# Fitting a nanobody to formylmethanofuran dehydrogenase

A phenylalanine near the end of the target chain sits among the side chains of a nanobody. The target is formylmethanofuran dehydrogenase from Candidatus Methanollivieraceae, possibly just one domain of it. All structures and binding effects here are computed, not measured.

Target sequence: MTFDLTIVTYEDRDIFREEDIFSESYIERAAVIELDEEEMKRYGVSEGENILLHNDDGEVVVKVKRSEEEGGGIGYMPRSPWSSILLSEETKGGILGYKHIKVNAKKTNAPVTDLKVLFK

Starting nanobody: QVQLQESGGGLVQPGGSLRLSCAASGRTIRRFFVSWFRQAPGKEREFVAVAIPNTDEIFYADSVQGRFTVSRDDAKNTVYLQMNSLKPEDTAVYYCAIIDARLVLDGLAYWGQGTQVTVSA

Modelled complex:
Amino acid sequence: MTFDLTIVTYEDRDIFREEDIFSESYIERAAVIELDEEEMKRYGVSEGENILLHNDDGEVVVKVKRSEEEGGGIGYMPRSPWSSILLSEETKGGILGYKHIKVNAKKTNAPVTDLKVLFK
Amino acid sequence: QVQLQESGGGLVQPGGSLRLSCAASGRTIRRFFVSWFRQAPGKEREFVAVAIPNTDEIFYADSVQGRFTVSRDDAKNTVYLQMNSLKPEDTAVYYCAIIDARLVLDGLAYWGQGTQVTVSA
Repeated sequence: MTFDLTIVTYEDRDIFREEDIFSESYIERAAVIELDEEEMKRYGVSEGENILLHNDDGEVVVKVKRSEEEGGGIGYMPRSPWSSILLSEETKGGILGYKHIKVNAKKTNAPVTDLKVLFK
Repeated sequence: QVQLQESGGGLVQPGGSLRLSCAASGRTIRRFFVSWFRQAPGKEREFVAVAIPNTDEIFYADSVQGRFTVSRDDAKNTVYLQMNSLKPEDTAVYYCAIIDARLVLDGLAYWGQGTQVTVSA
């Protein structure tokens, strides 16, 4: 079952530091999408489950976290390698491309995308 | 199918600079992750840098941060690694590798053959 989301990205001081983007600790903090409880119920996903996000620009697997923010059809992601995969180049001169990333989403058993593993 | 050809390696003094090129043929690599790795004798292959497709974002290993810069020239379908302030520890075979961002789950990475960089007094 696939569903549509609009991703809004935000900066997080600890995530935006780039010291070890391949560490398990960094991946656990950065490779996430935050959905409110109503969105999770609507789409049949739970906190801790993995979802595949994809659009014409890329695809990435991230883990669901509960959001305190209310947002129908909206997922929040920190700015990171994972959210950047989905960005379009067409409006990168402004900030709009970082705030309104359109994706299709679905539950998956695939592991969270580990950038180091992609090149094996 | 894509073929990658690295070039620009060589022998250089400590503190010197080199510019590596990774030229791609067969497909436009605009929507690919482009990464540089290196491998010294007897060591595991080490991540150096990755350029994220469709954005200006580039991520570097801590050991090269501030000394190495990745750039791309889409018209030439080529990615560059500018290496400054080189140290003996940077001695390795340098590889470029790419993977299609649209096929992350099912795609295969393409690897170049590598180019030798030697930094010695």

Numbering runs sequentially along each chain, not by an antibody scheme. That phenylalanine, target Phe119, meets the nanobody's framework and its binding loops CDR1 and CDR3. CDR3 also runs alongside target Glu59, while CDR2 lies near target Pro81 and Ser84. Each round builds on the running best.

## Round 1: A101T

Q: The binder's Ala101, in CDR3, makes a backbone hydrogen bond with target Glu59. What does threonine do here?

A: Predicted binding is much stronger, and A101T is carried forward. Thr101 keeps that bond, adds one to the backbone of target Asp57 and rests against target Ile85. A slightly larger side chain probably fits this spot better.

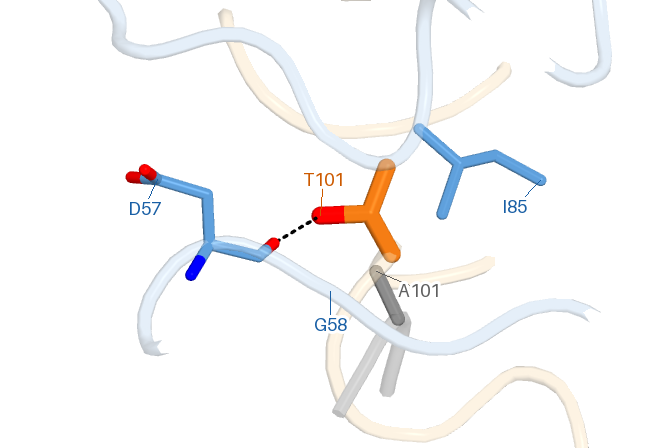
A101T, with the old side chain gray, the new one orange, and target Asp57, Gly58 and Ile85 blue. Throughout, dashed lines are the polar contacts of just the one model drawn; some don't hold up in repeat predictions, and the text doesn't count them.

## Round 2: I29L and E57M

Q: In the running best, CDR1's Ile29 has no lasting target contact, and CDR2's Glu57 only grazes target Phe16. How do leucine and methionine fare?

A: The pair is predicted to improve binding, and both stay. Leu29 remains disengaged, while Met57 lies against target Phe16 and Ser80. Methionine may suit an aromatic neighbour better than a charge does, though neither change is tested alone.

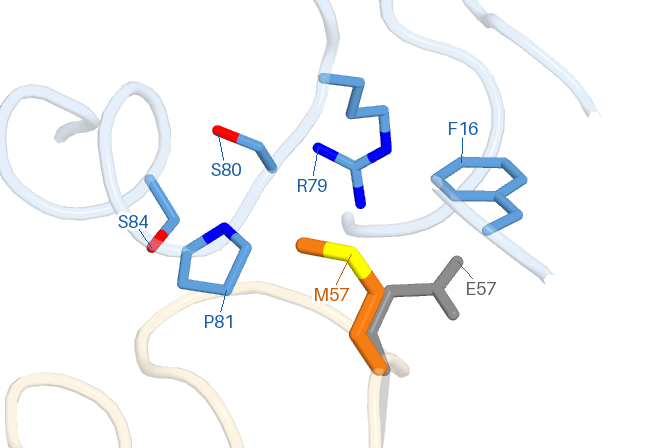
E57M beside target Phe16, Arg79 and Ser80.

## Round 3: L105Q

Q: CDR3's Leu105 leans on target Leu52 and Glu59. What if it becomes glutamine?

A: Predicted affinity is lower, so leucine stays. Gln105 still meets target Glu59 and hydrogen-bonds to target Thr113, but leaves target Leu52. The polar bond apparently cannot replace that hydrophobic contact.

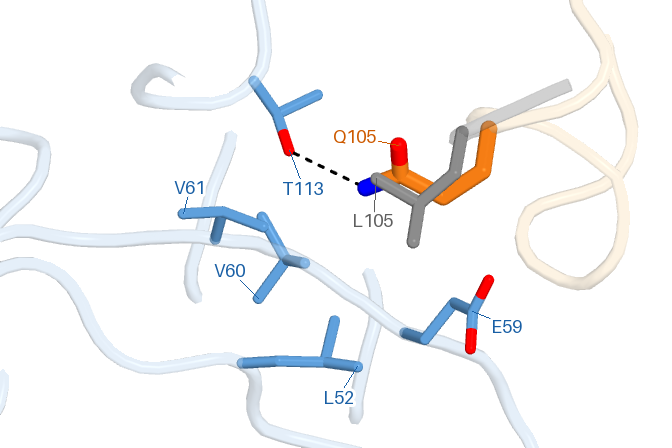
L105Q near target Leu52, Glu59 and Thr113.

## Round 4: I52S and A97F

Q: CDR2's Ile52 contacts target Pro81, and CDR3's Ala97 contacts target Phe119. What follows from shrinking the first and enlarging the second?

A: This design is expected to be a much weaker binder and is dropped. It cannot be placed reliably on the target, so there are no new contacts to interpret. Lost packing and crowding are both possible causes.

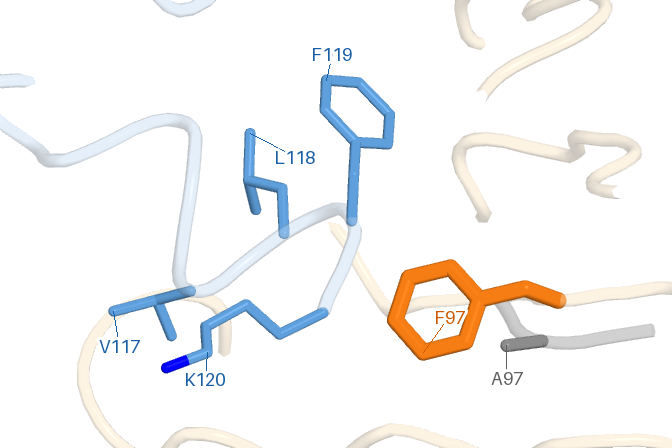
A97F with target Leu118 and Phe119.

## Round 5: S35W and M57T

Q: CDR1's Ser35 touches target Phe119, while the binder's Met57 meets target Phe16 and Ser80. What happens with tryptophan and threonine?

A: Predicted binding is far weaker, and neither is kept. Trp35 reaches target Phe22, Leu115 and Phe119, but Thr57 disengages and the binder's Thr101 loses its backbone bond to target Glu59. The large ring may shift the nanobody, and losing methionine may add to the cost.

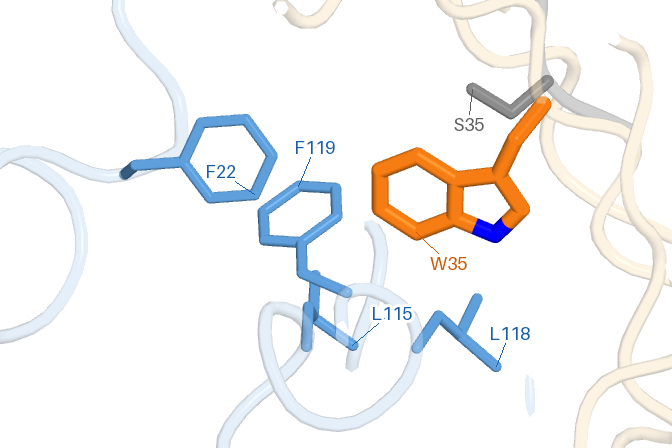
S35W among target Phe22, Leu115 and Phe119.

## Round 6: R31Y and L105W

Q: CDR1's Arg31 forms salt bridges with target Asp57 and Glu89, and CDR3's Leu105 contacts target Leu52 and Glu59. How do aromatic replacements compare?

A: They are predicted to impair binding severely, so the running best stands. Tyr31 merely brushes target Glu89. Trp105 spreads across target Leu52, Glu59, Val60, Val61 and Thr113, but the binder's Thr101 loses its backbone pairing. Lost charge pairing, a displaced CDR3 or both could be responsible.

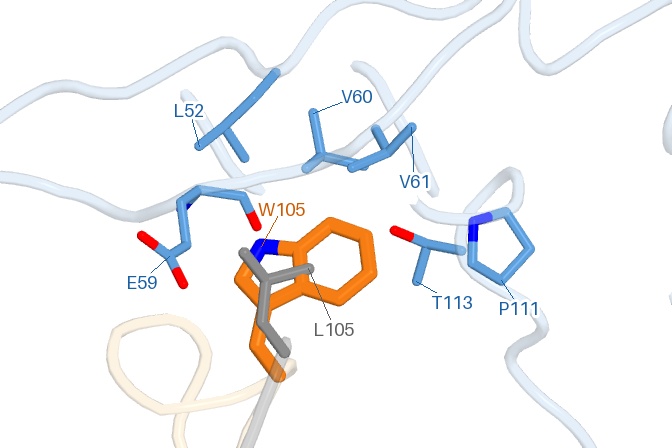
L105W with target Leu52, Glu59, Val61 and Thr113.

## Round 7: T55L and V104Y

Q: CDR2's Thr55 skims target Arg79, Ser84, Leu87 and Gly93, while CDR3's Val104 sits against target Ile85, Thr113 and Leu118. What do larger side chains bring?

A: Much lower predicted affinity, and both are discarded. Leu55 settles on target Arg79, Ser80, Ser84 and Leu87, and Tyr104 keeps valine's partners. However, the binder's Thr101 loses its bonds to target Asp57 and Glu59, suggesting that added bulk pushes CDR3 out of position.

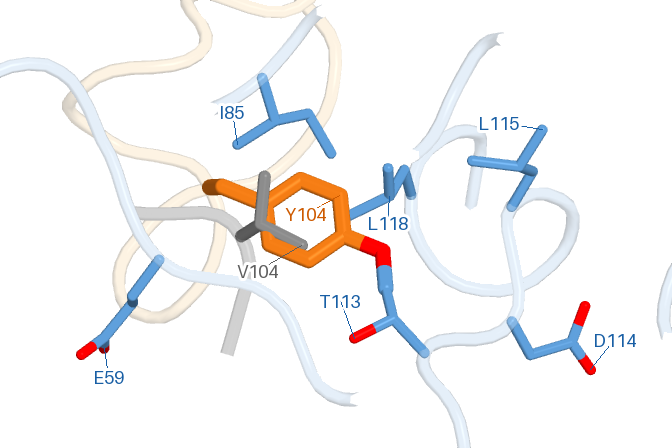
V104Y beside target Ile85, Thr113 and Leu118.

## Round 8: R30G and N54T

Q: CDR1's Arg30 hydrogen-bonds to the backbone of target Thr91, and CDR2's Asn54 to that of target Leu87. What about glycine and threonine?

A: The result is expected to be a weaker binder and is set aside. Gly30 hardly reaches target Glu89, while Thr54 bonds to the backbone of target Ser84 and touches target Leu87 and Glu89. The binder's Arg31 loses its salt bridge to target Glu89, so CDR1 may be less firmly anchored.

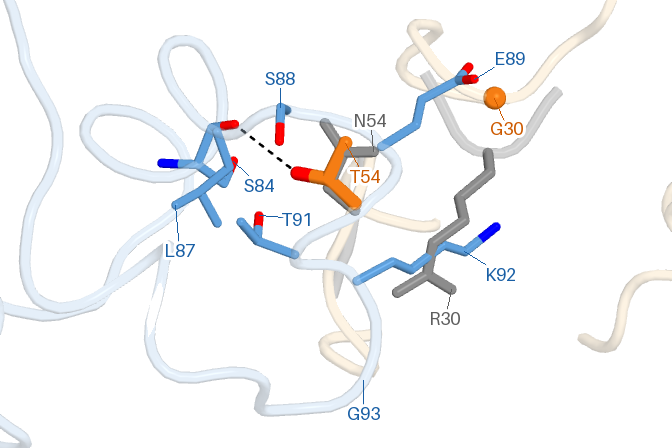
N54T and R30G near target Ser84, Leu87, Glu89 and Thr91.

## Round 9: T101S and A109Q

Q: In CDR3, Thr101 engages target Asp57, Glu59 and Ile85, while Ala109 pairs backbones with target Leu118 and touches target Phe119. How do serine and glutamine do?

A: Predicted binding is weaker, leaving the running best unchanged. Ser101 makes only glancing contacts, and Gln109 bonds to the backbone of target Val117. Binder positions 35, 97 and 109 all lose their packing against target Phe119, a plausible source of the decline.

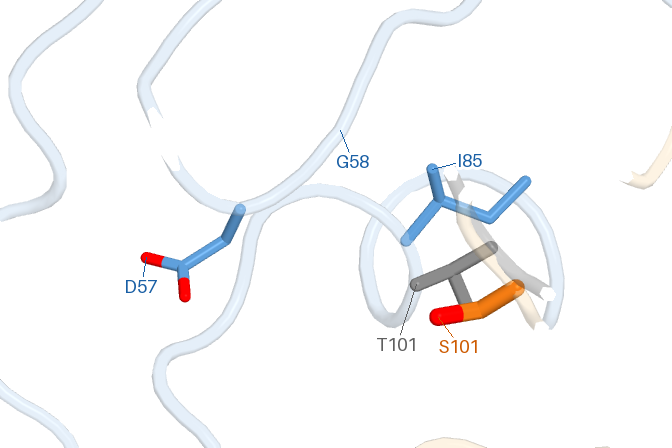
T101S with target Asp57, Gly58 and Ile85.

## Round 10: N54K and L103F

Q: The binder's Asn54 touches and hydrogen-bonds to target Leu87, while CDR3's Leu103 just grazes target Glu59. What do lysine and phenylalanine do?

A: Predicted affinity is higher, and both join the running best. Lys54 bonds to the backbones of target Asp57, Ile85 and Leu87, while Phe103 stays peripheral. The binder's Val104 and Leu105 gain backbone bonds to target Glu59, though its Arg31 loses the bridge to target Asp57. Lysine's long, positive side chain plausibly suits these carbonyl oxygens, but the credit belongs to the pair.

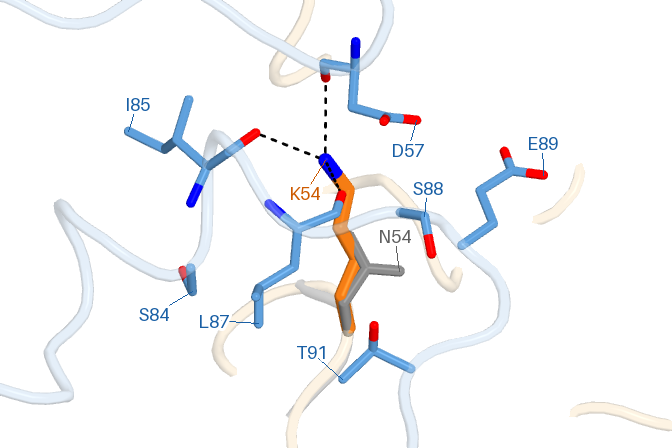
N54K among target Asp57, Ile85 and Leu87.

## Round 11: T101S

Q: The binder's Thr101 still bonds to target Asp57 and Glu59 and contacts target Ile85. What does serine do alone?

A: Predicted binding is about the same, and threonine stays. Ser101 keeps the contact with target Ile85 without either hydrogen bond, so those bonds seem dispensable here. This points toward A109Q as the problem in round 9, although the background differs.

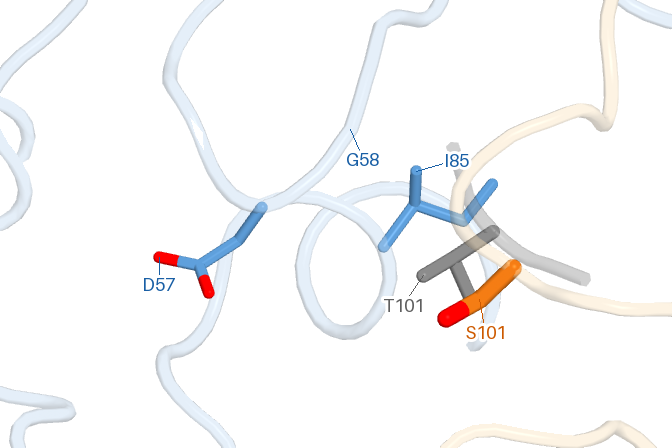
T101S beside target Asp57, Gly58 and Ile85.

## Round 12: S35D

Q: The binder's Ser35 lies against target Phe119. What if it becomes aspartate?

A: This single change is predicted to impair binding greatly and is rejected. Asp35 still touches the ring, but the binder's Ala97 no longer does. Burying a negative charge beside a hydrophobic ring probably costs too much, because the charge must shed its water.

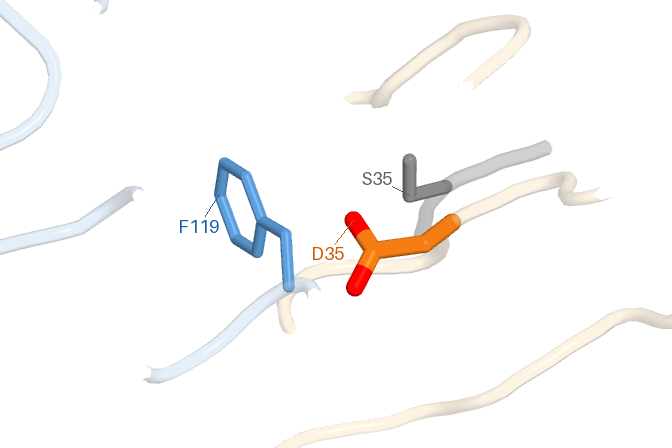
S35D next to target Phe119.

## Round 13: A97S and G107M

Q: In CDR3, Ala97 contacts target Phe119 and Gly107 brushes target Leu118. How do serine and methionine compare?

A: Predicted affinity is far lower, so neither stays. Ser97 loses steady contact, and Met107 only skims target Asp114, Val117 and Leu118. The binder's Val104 and Leu105 also lose hydrophobic contacts. Polarity beside the ring may be unwelcome, or the loop may need glycine's flexibility.

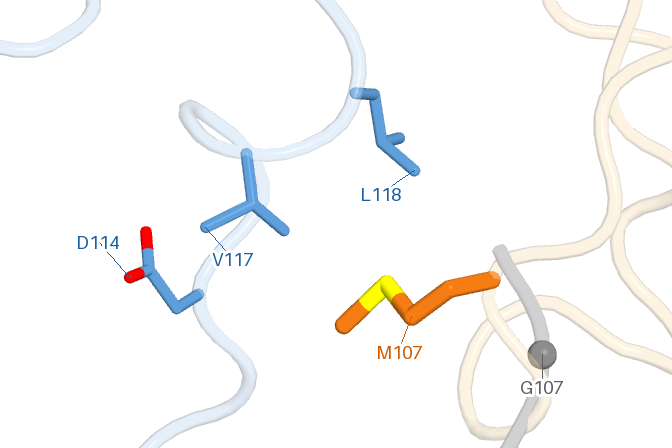
G107M near target Asp114, Val117 and Leu118.

## Round 14: R102Y and G107L

Q: CDR3's Arg102 rests on target Asp57, and its Gly107 lies at the edge of target Leu118. What happens with tyrosine and leucine?

A: The design is expected to be a far weaker binder and is not kept. Tyr102 touches target Asp56 and Asp57, bonding to the former's backbone, while Leu107 makes only faint contacts. Removing a positive charge near acidic residues may hurt, as may replacing glycine again.

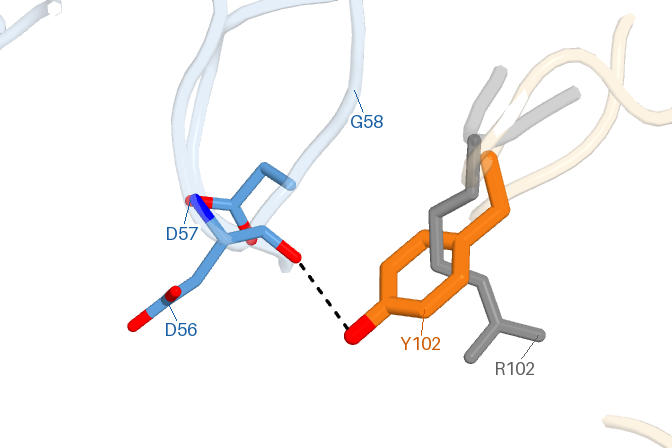
R102Y with target Asp56, Asp57 and Gly58.

## Round 15: R30N and L105E

Q: The binder's Arg30 now only grazes target Glu89 and Glu90, while its Leu105 contacts target Leu52 and Glu59. What about asparagine and glutamate?

A: Predicted binding is weaker, and the running best stands. Asn30 scarcely meets target Glu89, and Glu105 trades leucine's partners for a hydrogen bond to target Thr113. As with glutamine, lost hydrophobic packing is a likely factor, perhaps compounded by repulsion from target Glu59.

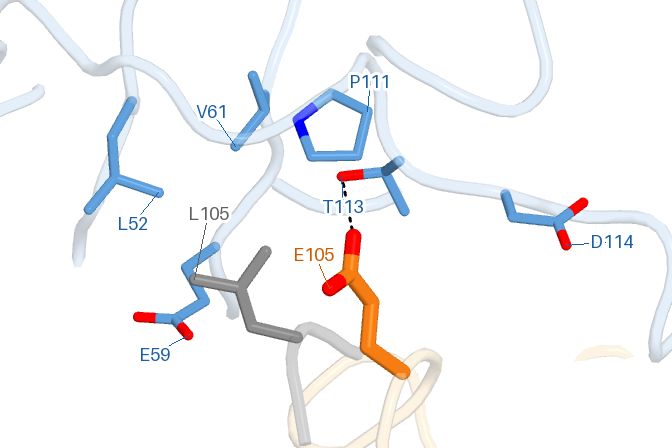
L105E near target Leu52, Glu59 and Thr113.

## The resulting design

The overall best carries I29L, N54K, E57M, A101T and L103F. Its modelled interface is confident, and it is expected to be a much stronger binder than the starting nanobody.

Final sequence: QVQLQESGGGLVQPGGSLRLSCAASGRTLRRFFVSWFRQAPGKEREFVAVAIPKTDMIFYADSVQGRFTVSRDDAKNTVYLQMNSLKPEDTAVYYCAIIDTRFVLDGLAYWGQGTQVTVSA

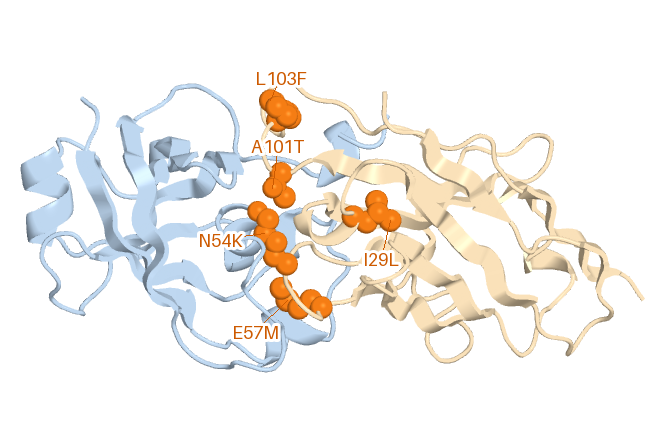
The final complex, with the target pale blue, the binder pale orange and the changed side chains as orange spheres.

## What this target wants

The predictions favor a snug, uncharged pocket for target Phe119, built from the binder's small Ser35, Ala97 and Ala109 and its hydrophobic Phe37, Ile99 and Trp111. Along CDR3, they favor threonine or serine at 101, against target Ile85, and leucine at 105, against target Leu52. In CDR2, they favor Lys54 among the target's backbone carbonyls and Met57 beside target Phe16, though each arrives with a companion change.

They argue against aspartate at binder position 35 and polar replacements at 105. Paired changes also suggest keeping the binder's Arg31, Arg102 and Gly107 and avoiding large rings at 35, 97, 104 and 105. On this surface, a side chain can gain contacts of its own while predicted binding as a whole gets weaker.